# Reading a minibinder's interface with mycothiol acetyltransferase

The surface this binder covers spans several helices, a short stretch of strand and neighboring loops, mixing hydrophobic patches with charged side chains. It belongs to mycothiol acetyltransferase from Xanthomonadales, possibly a single domain of that protein.

Target sequence: MSVKVRIADLNDLDPVAVLFDEYRQFYAQKADAALARSFMKSRLAEGSSLVLVTETPEGEIVAFTQLYPLFDSVGAVPSFILYDLFVAKQARRQGVAKALMIEAVNEARRRGAGRLELQTARDNVAAQALYEGLGWLRDNDFFVYAIHP

Starting binder, a helical protein of 93 residues: SAFGRLSPKNQQAIMQLAEKVSEYRPRRRRLRESAAESKDGGDAADEEEREELEDLAEDIAFDAMDIRADAIQQGDEDLLELVRELLRGMMSQ

Predicted complex (target, then binder):
Amino acid sequence: MSVKVRIADLNDLDPVAVLFDEYRQFYAQKADAALARSFMKSRLAEGSSLVLVTETPEGEIVAFTQLYPLFDSVGAVPSFILYDLFVAKQARRQGVAKALMIEAVNEARRRGAGRLELQTARDNVAAQALYEGLGWLRDNDFFVYAIHP
Amino acid sequence: SAFGRLSPKNQQAIMQLAEKVSEYRPRRRRLRESAAESKDGGDAADEEEREELEDLAEDIAFDAMDIRADAIQQGDEDLLELVRELLRGMMSQ
Repeated sequence: MSVKVRIADLNDLDPVAVLFDEYRQFYAQKADAALARSFMKSRLAEGSSLVLVTETPEGEIVAFTQLYPLFDSVGAVPSFILYDLFVAKQARRQGVAKALMIEAVNEARRRGAGRLELQTARDNVAAQALYEGLGWLRDNDFFVYAIHP
Repeated sequence: SAFGRLSPKNQQAIMQLAEKVSEYRPRRRRLRESAAESKDGGDAADEEEREELEDLAEDIAFDAMDIRADAIQQGDEDLLELVRELLRGMMSQ
């Protein structure tokens, strides 16, 4: 399948929201199309995230990834966290996730980011193999601490 | 057994995942051995194999996520543990 990766905008809202609702269900959330649409509308309208999509030659949006902007304070440059990645079932096994991640790195570079990071579960060995094969490096130097305000 | 207690649908899903993992392991080992013997980190055939293994790893990751989502919604701890065990075997040898 010959596919195109590109930056999404509000014209992509409806198909992206469907994929985002499916993405949330991977994490055991109940389907909620209205919530998914409202959340993605805010992200796209405000530019508060960077969303890349995969488009088929027929114009179908079959995958997305969402990057949230951060900053590297010590380096005084932008950074991003790749927070969401989802490929529709019919588009799997065709290198789509790899293409999205490669383009996410390229777009982060074009925006001057010194770092693109992600987090994955310790037991998600398959995703770890994919990321390491793509040249991602595991960071072993820091703990992540969290608190609920 | 944990496998025997699964529904037929979940048994099929686990068997399909296991088949993909069993394909991945020996191909990964062969690629690593081939790259270790090469001065340039492999040749064109090694690069094509690496790309195919990345596609297979992606496929395994999404299948595992689908199964995990179902297991969480069902409260099926046996299914969660079986997926975890299969993924641990993925990088073995």

Every structure and binding effect here is a computed estimate, presumably reasonable but never measured. Each mutant is compared with the working design, the best one so far. Edited residues always belong to the binder.

## 1. E58Q and D59N

On binder helix 2, E58 hydrogen-bonds to the backbone of target A97, and D59 rests against target R93. True or false: these edits change predicted binding very little.

False; it deteriorates sharply, and the mutant cannot be placed reliably. Losing two negative charges near a target arginine may be responsible.

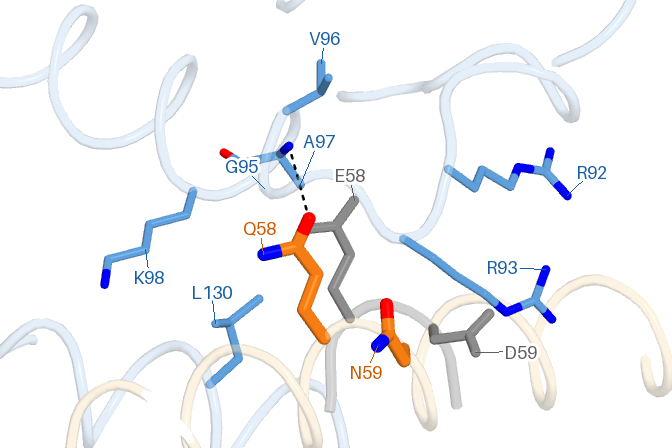
E58Q and D59N near target R93 and A97, with old side chains gray, new ones orange and target residues blue. The close-ups each come from a single predicted structure, whose polar contacts are dashed; the text follows the consensus of the predictions, so the two can differ.

## 2. K20Q and A57R

K20, on helix 1, has no lasting target contact, while A57, on helix 2, touches target L130. In which direction do the edits push predicted binding?

Downward, leaving the pose uncertain. A long, charged arginine may fit poorly against that leucine.

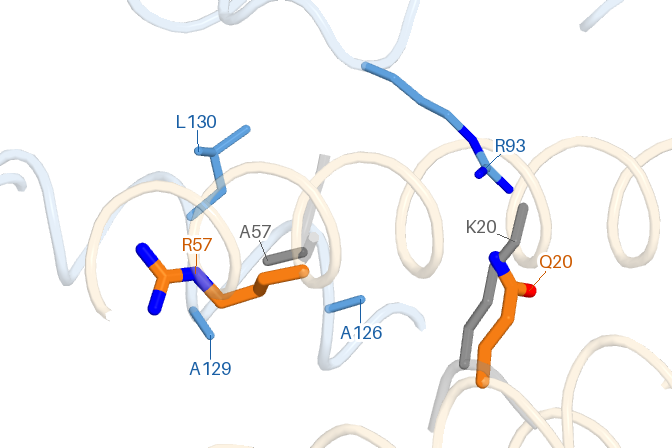
A57R and K20Q, with target R93, A126, A129 and L130.

## 3. F62I and Q73I

On helix 2, F62 nestles among target F26, F86, V87 and R92, and Q73 grazes target A28 and Q29. Is this mutant predicted to hold on any differently?

Yes, it loses much of its hold, and no dependable pose emerges. Isoleucine probably cannot fill the ring's space.

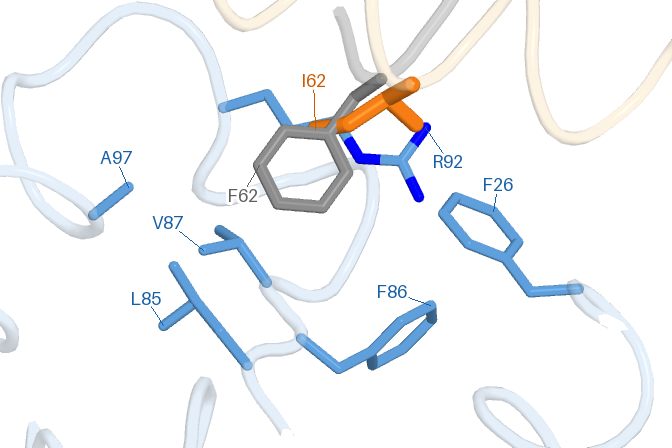
F62I among target F26, F86, V87 and R92.

## 4. F62V and D66N

F62 is replaced again, alongside D66, which touches target F26 and forms a salt bridge with target R92. Do these edits tighten or loosen the modelled complex?

They loosen it greatly, and placement is doubtful. Both mutants lacking F62 fare badly, suggesting the ring matters, although the lost charge could contribute here.

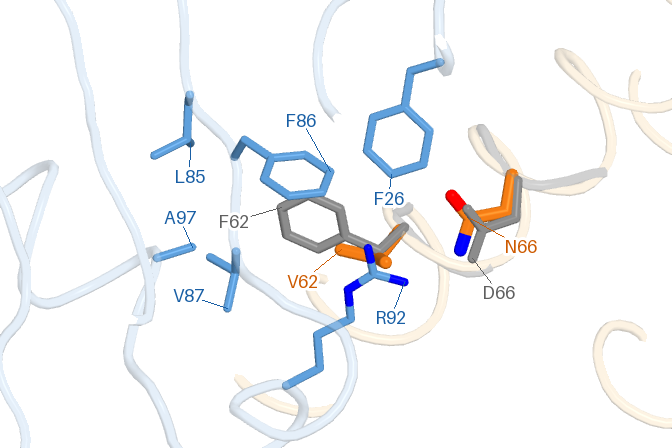
F62V and D66N laid onto the earlier pose, near target F26, F86 and R92.

## 5. A61M and M65G

On helix 2, A61 meets target A126 and A127, while M65 lies against target F26 and Y27. Do the edits undermine the working design's predicted binding?

No, they build on it, and both carry forward. M61 additionally reaches target L130, whereas G65 only brushes F26. The added hydrophobic contact may outweigh what is lost.

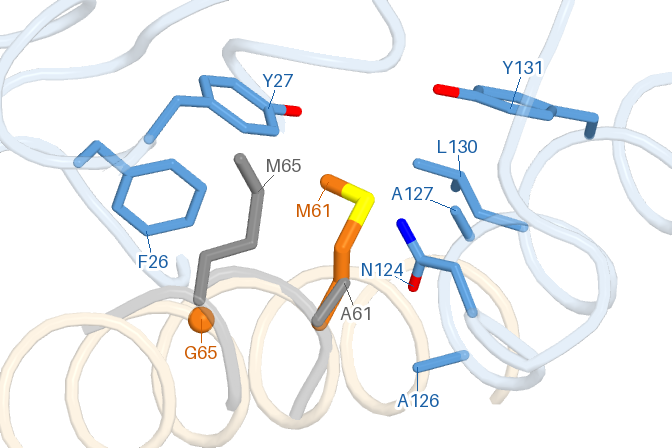
A61M and M65G, with target F26, Y27, A126, A127 and L130.

## 6. E58R and L87F

E58 sits against target A97, and L87, on helix 3, against target V125. How do these edits change predicted binding?

They erode it severely, with no trustworthy pose. A positive charge near target R93 and K98 may be repelled, or the new ring may crowd V125.

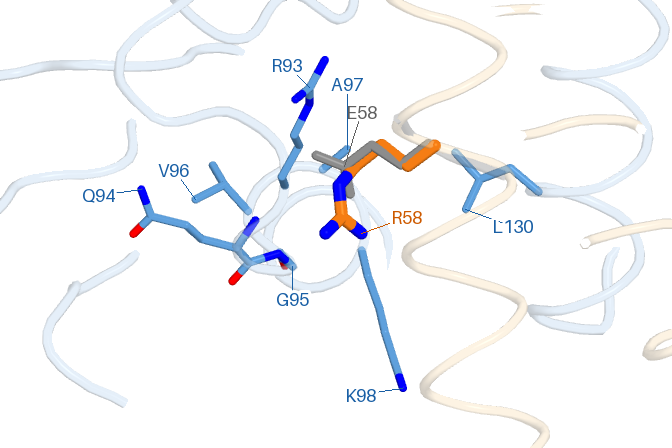
E58R laid onto the earlier pose, near target R93, A97 and K98.

## 7. A57H and L87Y

A57 now touches target A129 and L130, and L87 adjoins target V125. True or false: these edits make little difference to predicted binding.

False; it deteriorates greatly, and the binder's position becomes unclear. Both sites have now been enlarged twice with poor results, hinting at limited room.

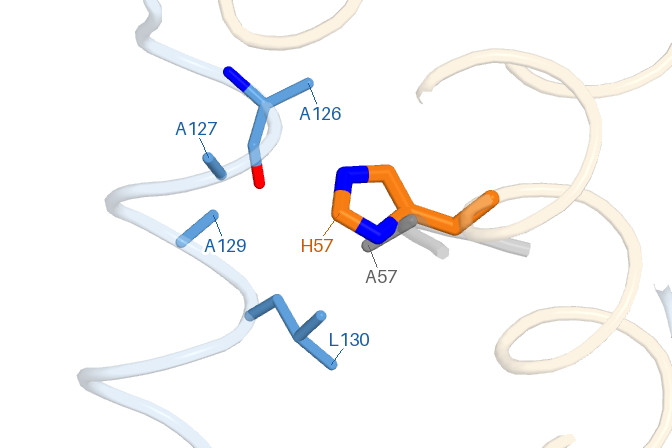
A57H beside target A126, A129 and L130.

## 8. R68M and M91S

R68, on helix 2, makes no consistent target contact. M91, on helix 3, spans target V125, A129 and E132. Which way does predicted binding move?

Downward. M68 finds no partner, and S91 retains only V125, so serine's shorter reach is the likelier cause.

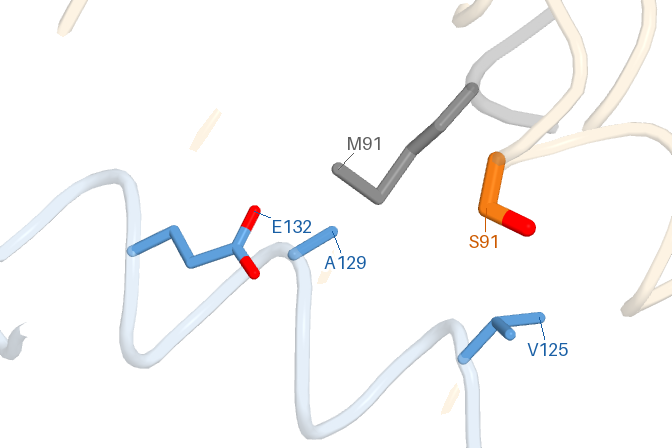
M91S with target V125, A129 and E132.

## 9. D59K and I60Y

On helix 2, D59 forms a salt bridge with target R93, and I60 touches target A126. If we swap in this mutant, does the predicted hold change?

Yes, it weakens drastically, and the pose is unreliable. Lysine turns an attraction to R93 into likely repulsion, though tyrosine's bulk could also hurt.

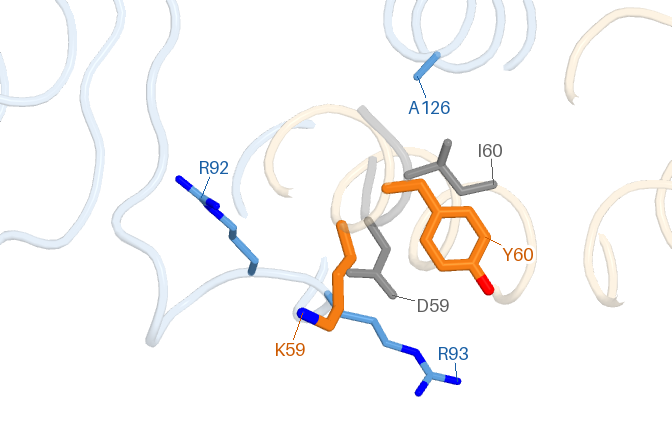
D59K and I60Y, with target R92, R93 and A126.

## 10. E51D and E54L

Both helix 2 glutamates form salt bridges with target K98, and E54 also touches target G133 and L134. Does the modelled complex tighten or loosen?

It tightens, and both edits join the working design. D51 keeps its salt bridge, while L54 lies against target L130, G133 and L134. Leucine plausibly suits this greasy patch better than a charged group.

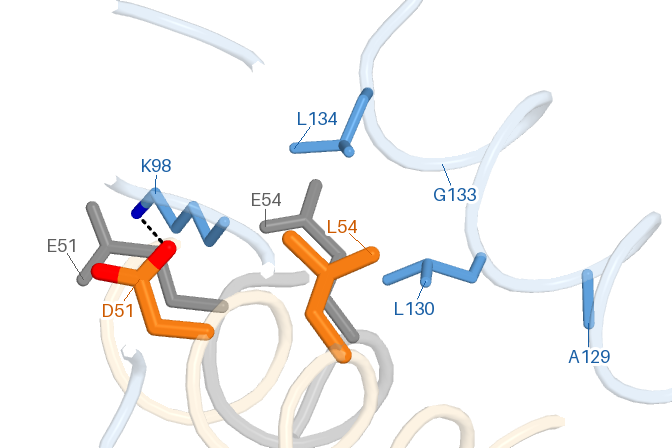
E54L and E51D, with target K98, L130, G133 and L134.

## 11. L56I and A57G

On helix 2, L56 leans on target R93, and A57 on target L130. Do these edits undermine predicted binding?

Yes, they do. I56 still meets R93, but G57 only skims target A126, and binder L54 loses L130. Binder E58 gains a hydrogen bond to target A97, yet alanine's methyl group, useful for packing and helix stability, may matter more.

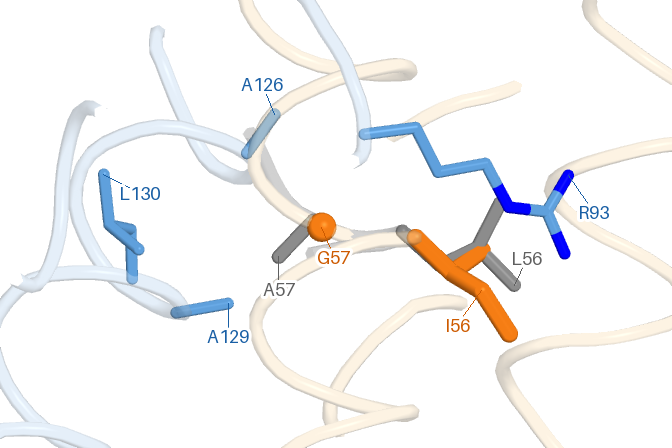
A57G and L56I, with target R93, A126 and L130.

## 12. E58D and G65K

E58 contacts target A97, and G65 lightly touches target F26. What happens to predicted binding?

It erodes steeply. D58 still meets A97, and K65 rests on F26 and hydrogen-bonds to target Y27. However, binder L56 and R84 lose packing against target R93 and D123, respectively. The contacts do not fully explain so large a drop.

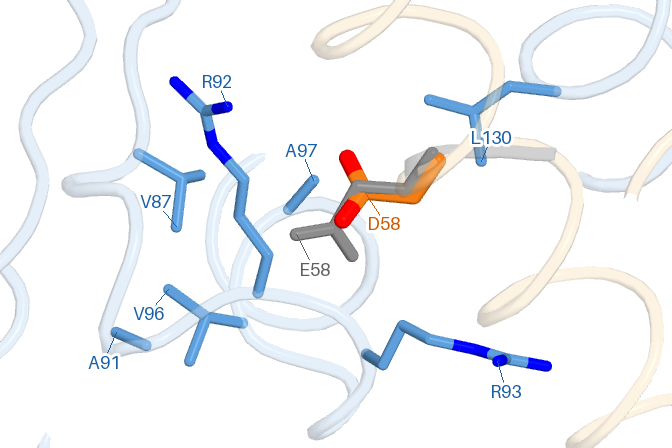
E58D near target R92, R93, V96 and A97.

## 13. R27A and L56F

Binder R27, on helix 1, lies near the like-charged target R93, which L56 also touches. True or false: the edits change predicted binding very little.

True, so the working design stays. F56 keeps the contact and A27 removes the repulsion. Binder E58 gains a hydrogen bond to R93's backbone, while binder E23 loses its salt bridge to R93, so the effects may cancel.

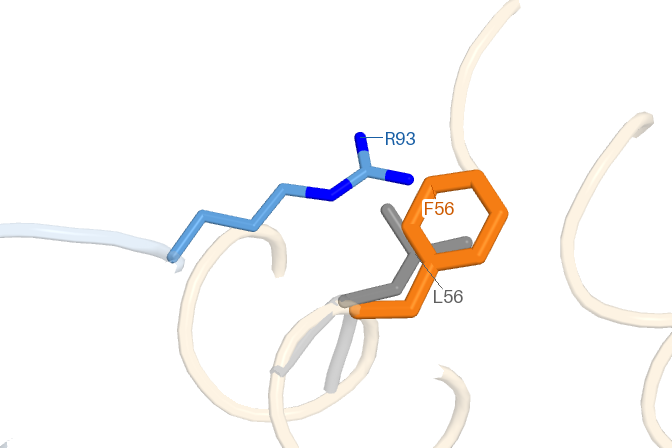
L56F beside target R93.

## 14. E23Q and L56Y

E23, on helix 1, forms a salt bridge with target R93, alongside L56. Where do the edits push predicted binding?

Nowhere much, and neither is kept. Both new residues lose steady contact, and binder D55 loses a hydrogen bond to target G95 while binder E58 gains one to target A97. E23's bridge and L56's contact appear dispensable.

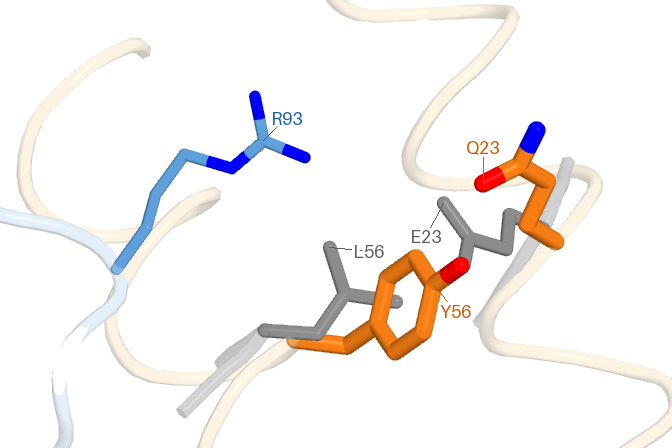
L56Y and E23Q near target R93.

## 15. L56T and R84H

L56 touches target R93, and R84, on helix 3, forms a salt bridge with target D123. Is the mutant expected to hold on differently?

Yes, it loses some hold. T56 drifts out of contact, and H84 offers D123 only a hydrogen bond. Since tyrosine at 56 lost contact harmlessly, the missing bridge is the stronger suspect, though threonine may also weaken the helix.

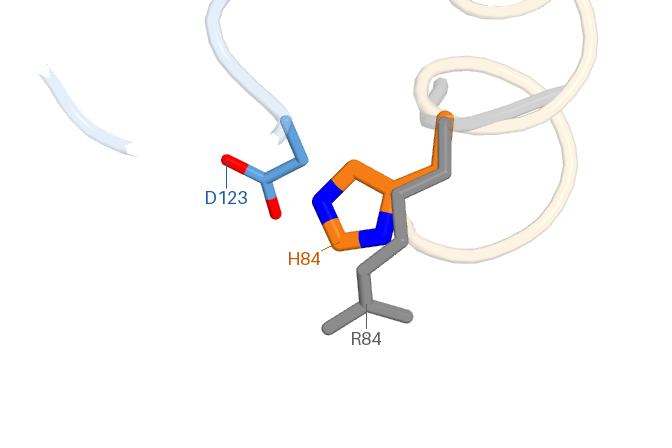
R84H beside target D123.

## 16. K20L and E58S

K20 has no stable target partner, and E58 lies against target A97. Do the edits tighten or loosen the modelled complex?

They tighten it, and both are adopted. L20 grazes target R93, S58 touches target L130, and binder D55 gains a salt bridge with target K98. Helix 1 loses both an attraction and a repulsion with R93. The cause is unclear, but position 58 evidently need not be acidic.

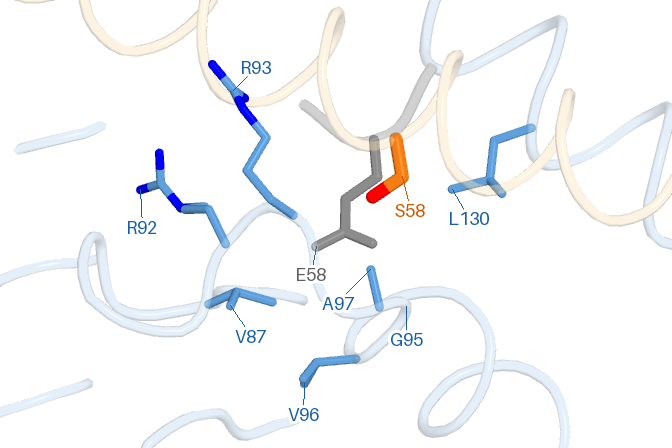
E58S with target R93, A97 and L130.

## 17. S58E and L87Q

S58 touches target L130, and L87 touches target V125. Does this mutant undermine the working design's predicted binding?

No, it builds on it, and both edits stay. The restored E58 hydrogen-bonds to the backbone of target V96, A97 and K98. Q87 contacts target N124 and V125 and hydrogen-bonds to the backbone of V125 and A126. Both probably satisfy exposed backbone groups at the starts of target helices, which the rings tried at 87 could not do as readily.

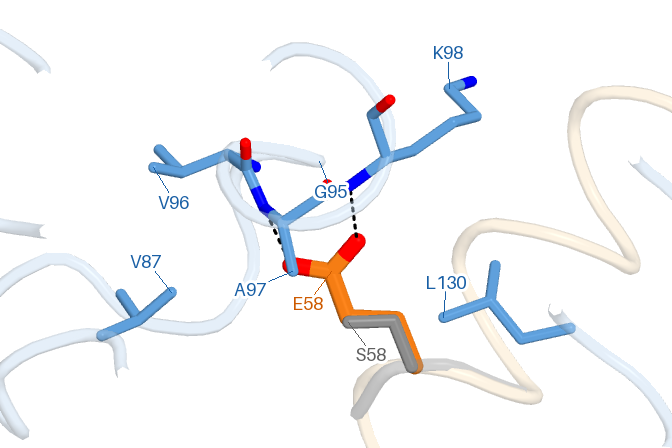
S58E with target G95, V96, A97 and K98.

## What this target wants

The best design is mutant 17, carrying K20L, E51D, E54L, A61M, M65G and L87Q. It is predicted to bind far better than the start, with a confidently modelled interface.

Final sequence: SAFGRLSPKNQQAIMQLAELVSEYRPRRRRLRESAAESKDGGDAADEEERDELLDLAEDIMFDAGDIRADAIQQGDEDLLELVRELQRGMMSQ

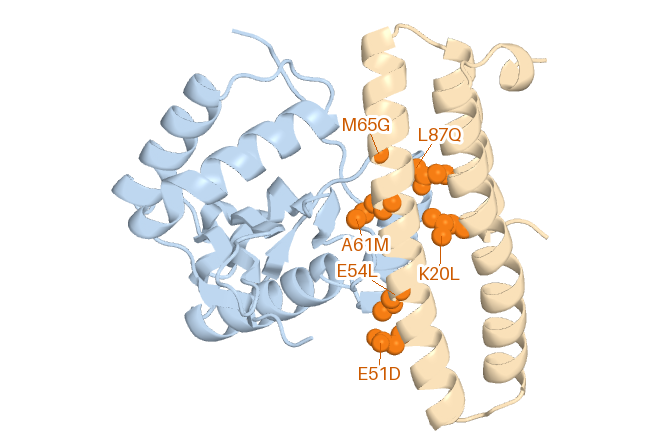
The final complex, with the target pale blue, the binder pale orange and side chains that differ from the start as orange spheres.

Because edits came in pairs, individual credit remains an inference. The predictions favor an aromatic ring at binder position 62, among target F26, F86 and V87. Along the target helix bearing L130, they favor hydrophobic binder residues L54, M61 and M91, with a small alanine at 57.

They also favor acidic binder residues at 51, 55, 59 and 66, facing target K98, R93 and R92, and arginine at 84 opposite target D123. Binder E58 and Q87 supply hydrogen bonds to the target backbone, although serine is also tolerated at 58.

The predictions argue against shrinking binder residues 62 or 91, replacing A57 with glycine or bulky residues, putting rings at 87, and placing positive charge at 58 or 59.